Interviewer: Our starting design is an 81-residue minibinder against a Prunus Retrotransposon Copia-like N-terminal domain-containing protein, possibly just one domain of it.

Target: MGEKVESTTTVTNATTTIISESEANPNMKLCSVLLTGFNYIPWSRAVTLALGGKSKLEYINGKIPAPDDGDPKFEEWLSKDQLVMSWILNSMGPQVAKMFSYSDSSQNLWESLKEMYEQQDNAARIFELKREIAEA

Starting binder: SMEELMEFIRELLKTNSPEEVFEILLQIIFEAMEENNVTSKKEYRAALKMVFKAYGALFEVMGDIELEKEEEEGGGGEENN

Structure prediction before any mutation:
Amino acid sequence: MGEKVESTTTVTNATTTIISESEANPNMKLCSVLLTGFNYIPWSRAVTLALGGKSKLEYINGKIPAPDDGDPKFEEWLSKDQLVMSWILNSMGPQVAKMFSYSDSSQNLWESLKEMYEQQDNAARIFELKREIAEA
Amino acid sequence: SMEELMEFIRELLKTNSPEEVFEILLQIIFEAMEENNVTSKKEYRAALKMVFKAYGALFEVMGDIELEKEEEEGGGGEENN
């Protein structure tokens, strides 16, 4: 009965297929493990795979940029983008999610996360270089 | 300053895990955002830059502490940097 979410697939009438589209629930998680400060790599891979499986990967890889504000398609794009963004935020630990919840698009959110967590990789590489110099 | 942030982080790490320290830093930044009624994109971006700085500083301090620990435990002849 609760086919409130517009499933554009209106699919095959198969309950399983309809459920998959009608469950475009903003509260859904994309990964069973929440993003913390220290598990970005496996988390990001799991989320990327989940989005790929939902045909939503283009919202984080730059292939479906926001239309201009005056474009008639802006509201439709925004609705879908906000759904993807909510899935990503729900897959994050609550304090991290708070700080990133002000992002204005899924791509912006994803790139901000990538930028922040790449500092971990950069710091580890700098640490290894410092250690090699000290040992030489 | 970055140096003050790193010293603050070093003190926090004495009694907290790195995950706890990051949560503390996020809470400080979040409270500052609420106190200043951050609602604009410009202000949000500034707050997020502070989050980036805090995260980077945390890992830099963690790396420094680990290197200091290895120098103390290693005992090799070149430990007098």
């Amino acid at each position: 009965m609760g086919e409130k979410v517009e499933s554009t697939t209106t699919v095959t009438n198969a309950t399983t297929t309809i459920i998959s589209e009608s469950e475009a629930n903003p509260n859904m998680k994309l990964c069973s493990v929440l993003l913390t400060g220290f598990n970005y790599i496996p988390w990001s891979r799991a989320v990327t795979l989940a989005l790929g499986g939902k045909s939503k990967l283009e919202y984080i890889n730059g292939k479906i940029p926001a239309p201009d504000d005056g474009d008639p398609k802006f509201e439709e794009w925004l609705s879908k983008d906000q759904l993807v963004m909510s899935w990503i935020l729900n897959s994050m630990g609550p304090q991290v999610a708070k700080m990133f919840s002000y992002s204005d698009s899924s791509q912006n959110l994803w790139e901000s996360l990538k930028e922040m967590y790449e500092q971990q990789d950069n710091a580890a590489r700098i640490f290894e270089l410092k250690r090699e110099i000290a040992e030489a | 300053s970055m140096e003050e942030l790193m010293e603050f982080i070093r003190e926090l790490l004495k009694t907290n895990s790195p995950e706890e320290v990051f949560e503390i830093l996020l809470q400080i930044i979040f409270e500052a955002m609420e106190e200043n009624n951050v609602t604009s994109k410009k202000e949000y971006r500034a707050a997020l830059k502070m989050v980036f700085k805090a995260y980077g500083a945390l890992f830099e301090v963690m790396g420094d502490i680990e290197l200091e620990k290895e120098e103390e435990e290693g005992g090799g002849g070149e430990e007098n940097n």

How does it sit?

Designer: Binder helix 2 lies against target F38 and Q95 to M99. Helix 3 runs from target Y102 and D104, past M116, to R131. All structures and outcomes here are computed predictions, untested by experiment.

Interviewer: The first mutation is F52I. The binder's phenylalanine contacts target F100, E115 and M116, and its backbone hydrogen-bonds to Q119.

Designer: Predicted affinity increases, making this the baseline, the design we compare against and build on. I52 rests against E115, M116 and Q119. A compact hydrophobic side chain may fit this helix surface more comfortably than a ring.

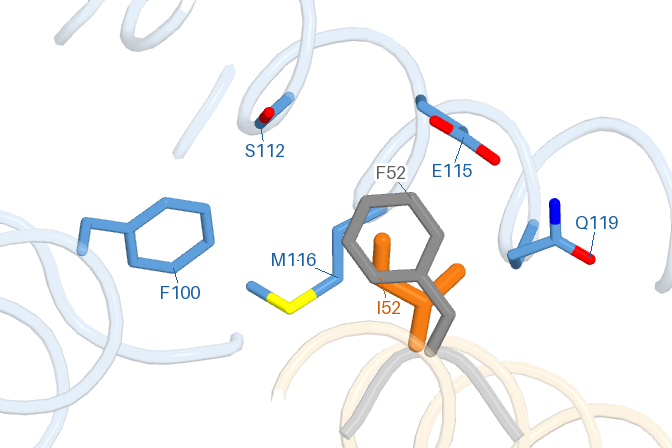
F52I near target F100, E115, M116 and Q119, with the old side chain gray, the new one orange and target residues blue. The close-ups each come from a single predicted structure, whose polar contacts are dashed; only those that persist from model to model count as bonds in the text.

Interviewer: What about K41F, where lysine forms a salt bridge with target D104?

Designer: It is expected to be a weaker binder. Phenylalanine still touches D104 but cannot pair with its charge, which probably explains the loss.

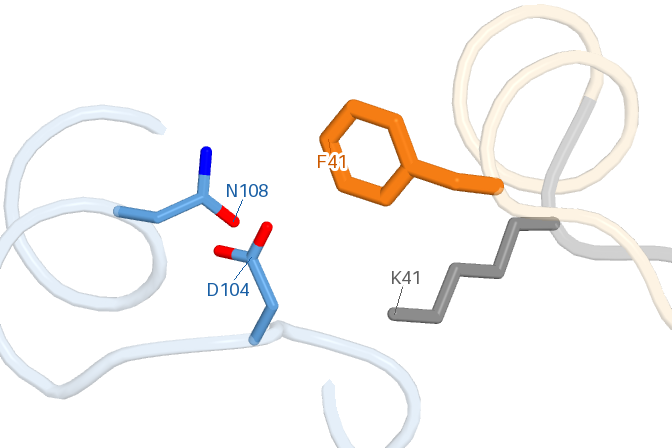
K41F beside target D104 and N108.

Interviewer: Binder P18 leans on target F38. What does P18G do?

Designer: Computed binding hardly moves. Glycine only grazes F38, so the proline's contact seems dispensable. The baseline stays.

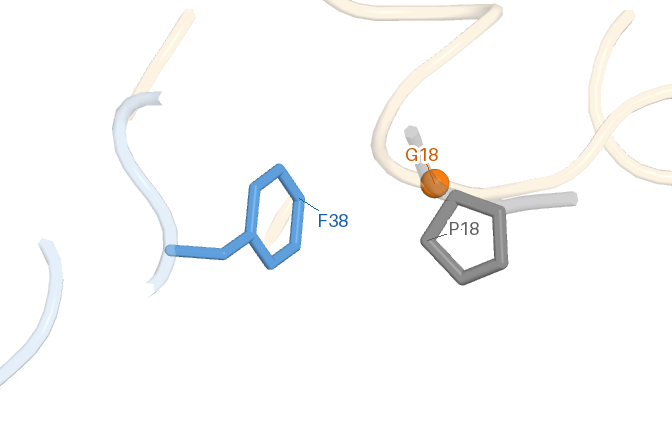
P18G beside target F38.

Interviewer: And E70L, replacing the salt bridge partner of target R131?

Designer: Predicted affinity is about the same, so E70 stays. Leucine gives up the bridge and just brushes F127, suggesting this charge pair contributes little.

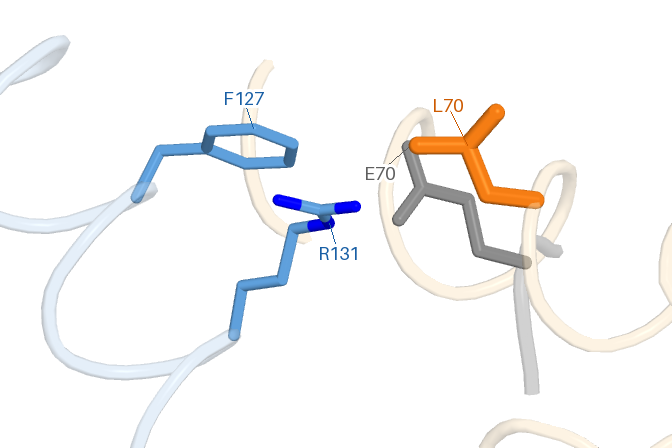
E70L with target F127 and R131.

Interviewer: Binder E19 also touches target F38. How does E19L fare?

Designer: It brings a large predicted loss, and the binder has no reliable placement on the target. Leucine might seem a natural partner for an aromatic ring, and the contacts don't explain the result.

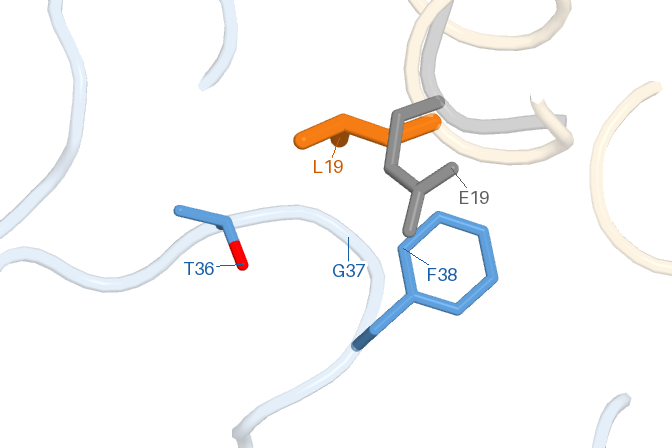
E19L near target T36, G37 and F38.

Interviewer: Next, F30Q, Y44H and V51L come together. The old residues touch target K98 and M99, Y102, and M99, respectively.

Designer: Computed binding goes up sharply, and all three enter the baseline. Q30 hydrogen-bonds to the backbone of Q95 while touching M99. H44 stays against Y102 and L51 against M99. Binder L26 gains contact with M99, while Q27 loses a hydrogen bond to Q95. The backbone bond and a longer side chain at 51 could both help, but no mutation can be credited alone.

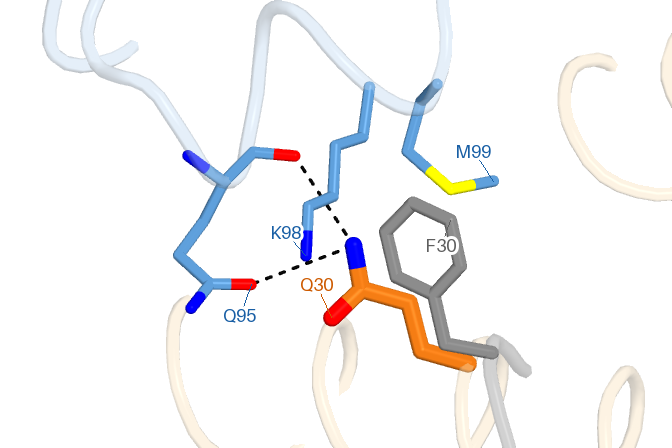
F30Q with target Q95, K98 and M99.

Interviewer: Now take F22Y, L48F and Y55R. F22 contacts target V96 and M116, and L48 contacts M99 and F100. Y55 lies against G37, M116 and Q119, hydrogen-bonding to the G37 backbone.

Designer: Predicted affinity decreases greatly. Y22 shifts to G37 and F38 and hydrogen-bonds to Y117, while F48 reaches F100, S112, E115 and M116. R55 keeps the backbone bond and touches Y117, but leaves M116 and Q119. Added polarity around this hydrophobic patch may be costly, though crowding by F48 could matter too.

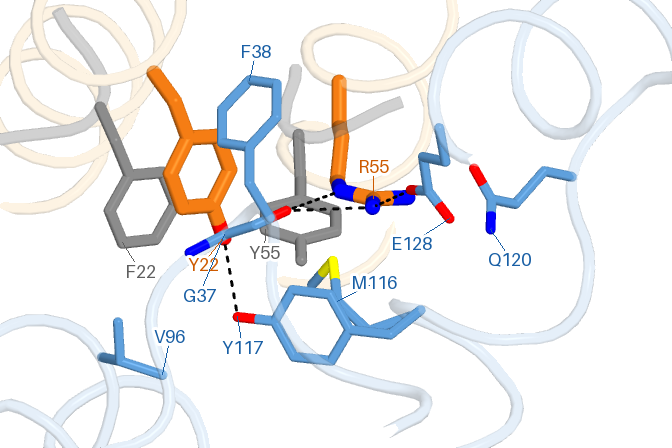
Y55R and F22Y near target G37, F38, V96, M116 and Y117.

Interviewer: What if the glutamate against target F38 becomes tryptophan, E19W?

Designer: That is predicted to weaken binding, although W19 touches F38 and binder K49 gains a salt bridge with E115. Taken with E19L, it suggests that hydrophobic replacements don't suit this position.

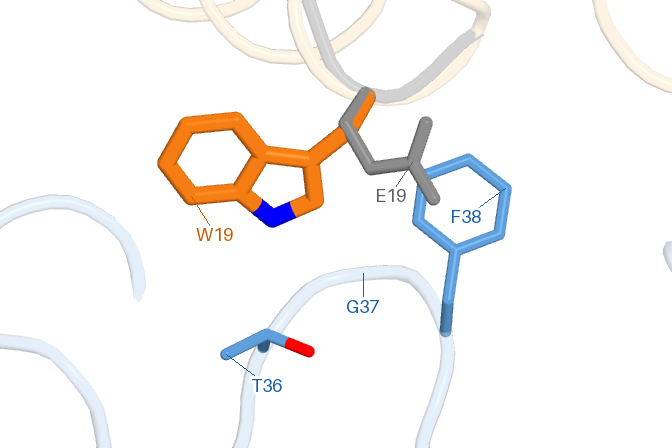
E19W near target T36, G37 and F38.

Interviewer: Further along helix 3, E71 only skims target A134. What happens with E71L?

Designer: There is a predicted gain, and L71 joins the baseline. It settles against A134, and binder Y55 picks up contact with Q120. Leucine probably covers alanine's methyl group better than a charged side chain does.

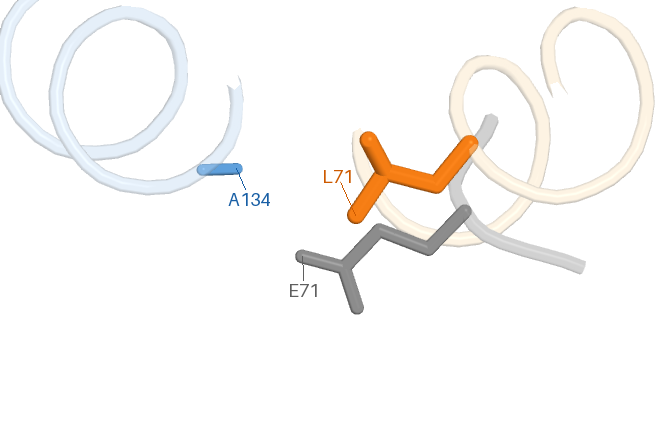
E71L beside target A134.

Interviewer: Consider L26I, G77S and N80D. L26 contacts target Q95, V96 and M99, while the other two have no lasting contact.

Designer: Computed binding is essentially unchanged, and none is kept. I26 has the same partners, and S77 and D80 remain off the interface. Binder F22 loses contact with F38 at no evident cost.

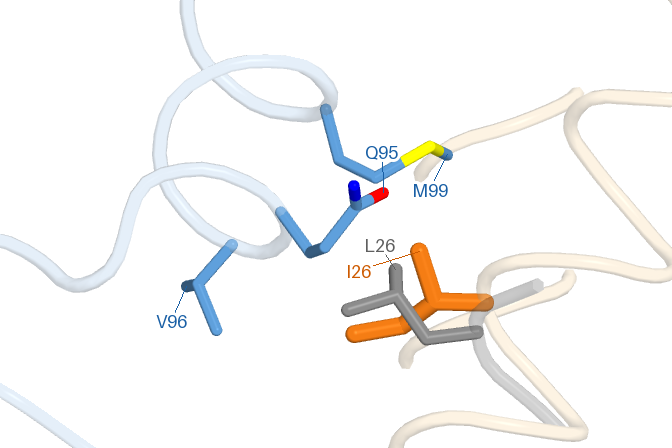
L26I with target Q95, V96 and M99.

Interviewer: E66K reverses a charge lying against target F127. Does that matter?

Designer: Predicted affinity holds steady, so the baseline stands. Lysine also touches F127, which perhaps needs only the carbon stretch that both side chains offer.

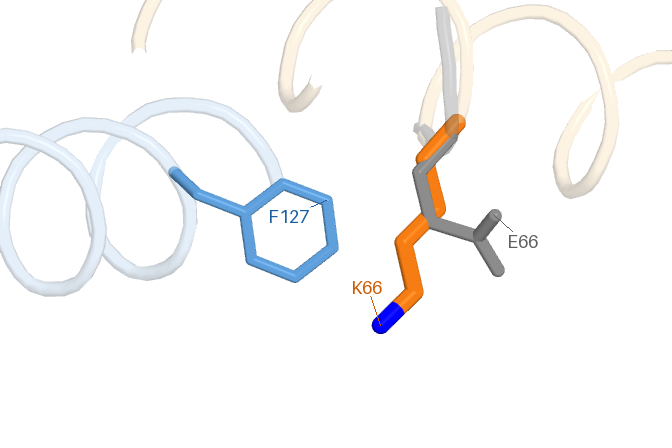
E66K beside target F127.

Interviewer: How about E19D, Q30M and H44F? E19 touches target F38, Q30 has its Q95 backbone bond and M99 contact, and H44 meets Y102.

Designer: This variant is expected to be a much weaker binder. D19 still touches F38, M30 contacts K98 and M99 without the hydrogen bond, and F44 spreads across M99, F100, Y102 and S103. Binder Y55 also loses its hydrogen bond to Q120. The extra hydrophobic contact may not repay the lost bonds, but shortening residue 19 could also be responsible.

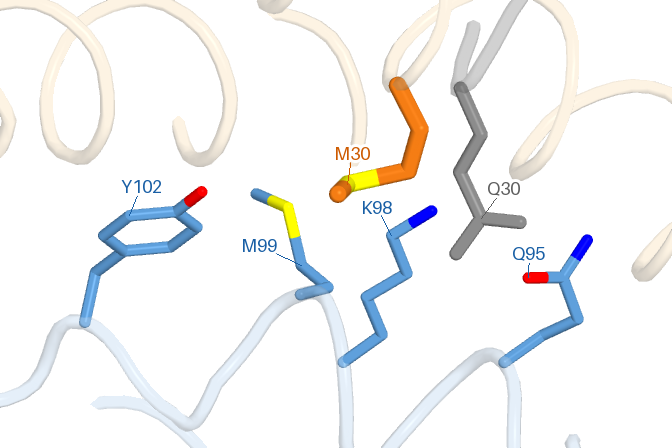
Q30M with target Q95, K98, M99 and Y102.

Interviewer: P18F swaps the proline next to target F38 for an aromatic residue. What follows?

Designer: Computed binding goes down. F18 finds no stable partner, and binder F22 loses G37 and F38. Since glycine is tolerated, the likely problem is added bulk rather than the missing proline.

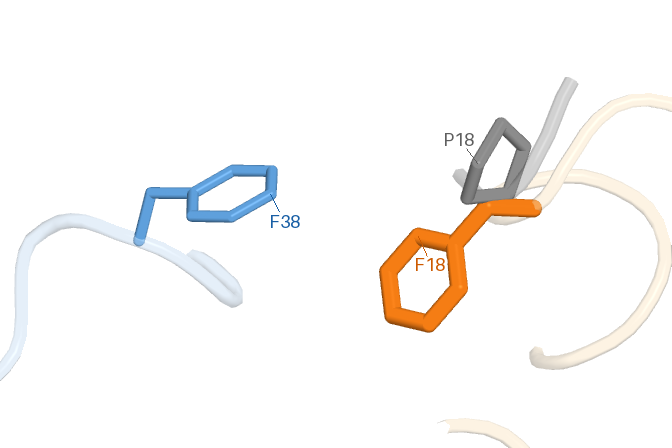
P18F beside target F38.

Interviewer: Then come Q30L, K41P and L51V. Q30 bonds to the target's Q95 backbone and touches M99, K41 pairs with D104, and L51 contacts M99 and M116.

Designer: Together they give a predicted loss. L30 touches Q95, K98 and M99 without the backbone bond, P41 leaves D104, and V51 keeps only M99. Binder Q27 regains its bond to Q95, while F22 loses F38 and V96. The missing salt bridge echoes K41F, but any of the three could contribute.

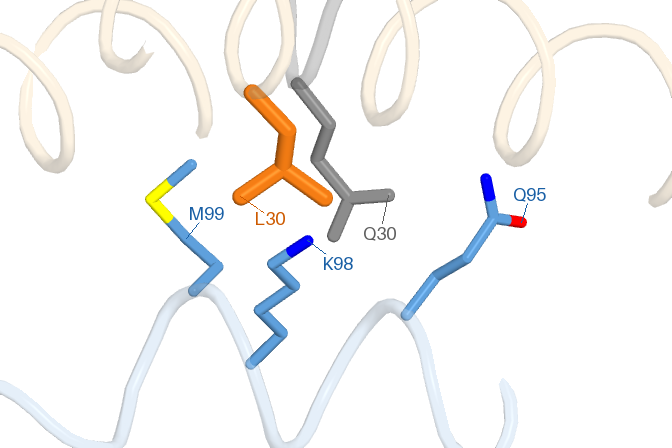
Q30L with target Q95, K98 and M99.

Interviewer: And L26I by itself, where leucine meets target Q95, V96 and M99?

Designer: Predicted affinity is again little changed, and L26 stays. Isoleucine keeps those contacts, though binder F22 slips off V96. Either branched side chain appears to serve.

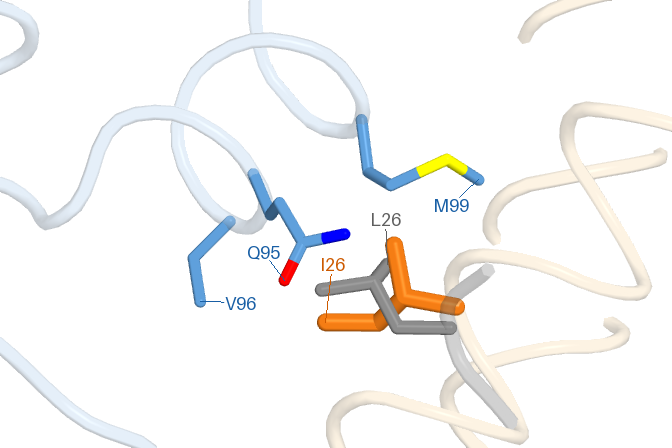
L26I alone, with target Q95, V96 and M99.

Interviewer: Binder Q27 has no persistent target contact in the baseline. What does Q27E do?

Designer: It makes no clear difference to computed binding and isn't kept. E27 also stays clear of the target, so its charge probably has little to act on.

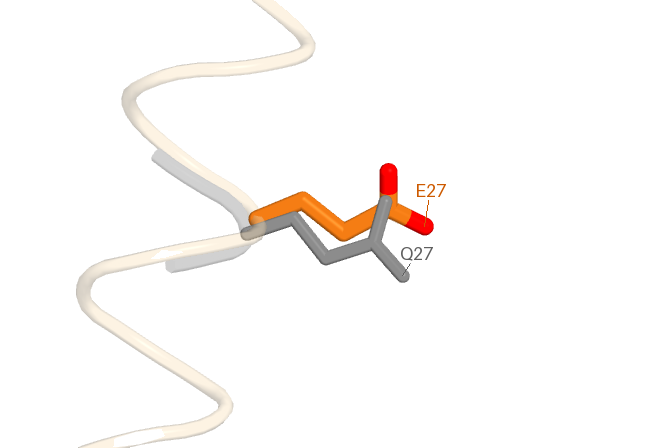
Q27E, with no target residue close enough to be drawn.

Interviewer: What about L26D, I52G and L58E? L26 contacts target Q95, V96 and M99, I52 contacts E115, M116 and Q119, and L58 grazes F38.

Designer: Computed binding goes down steeply, and no dependable bound arrangement emerges. Replacing hydrophobic residues with acids and a helix-destabilizing glycine could damage the interface, the binder's fold or both. Their separate effects are unknown.

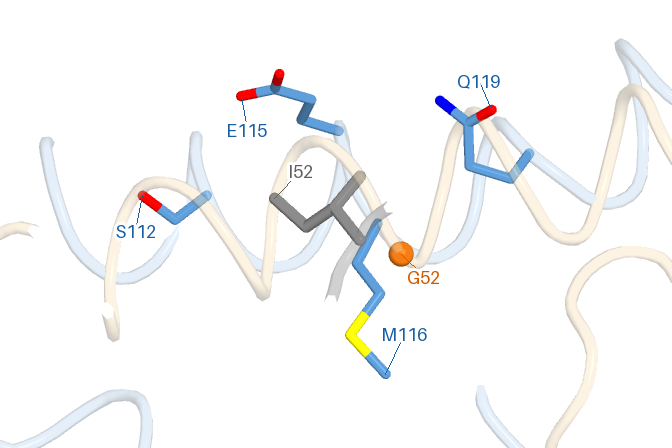
I52G, with the variant overlaid on the baseline's pose, near target S112, E115, M116 and Q119.

Interviewer: Which design is best overall?

Designer: The one carrying F30Q, Y44H, V51L, F52I and E71L. It is expected to be a much stronger binder than the start, and its interface is confidently modelled.

Final binder: SMEELMEFIRELLKTNSPEEVFEILLQIIQEAMEENNVTSKKEHRAALKMLIKAYGALFEVMGDIELEKELEEGGGGEENN

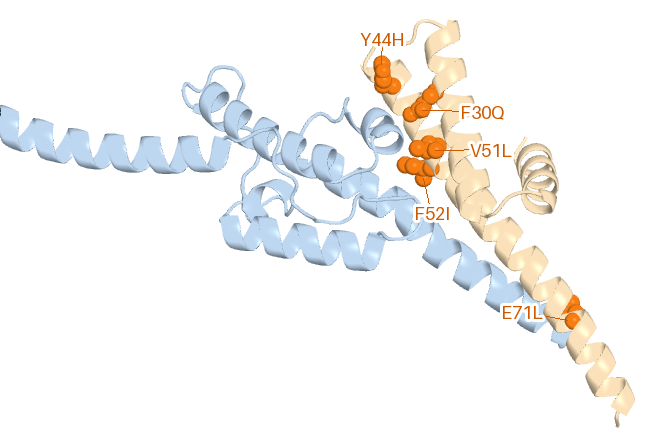
The final complex, with the target pale blue, the binder pale orange and side chains that differ from the start as orange spheres.

Interviewer: So what does this target want from a binder?

Designer: The predictions favor hydrophobic cover over target V96, M99, F100 and M116, supplied by binder F22, L26, L48, L51 and I52, with Y55 bridging G37 and the M116 helix. Position 52 prefers isoleucine to phenylalanine, and 71 prefers leucine to glutamate against A134.

Around that core, they favor lysine at 41 facing target D104 and glutamate at 19 beside F38. Glutamine at 30, bonded to the Q95 backbone, and histidine at 44 are favored as a set with L51. Positions 27, 66 and 70 look more forgiving.

They argue against bulk at 18, hydrophobic replacements at 19 and, judging from combined mutations, charges or glycine in the hydrophobic core.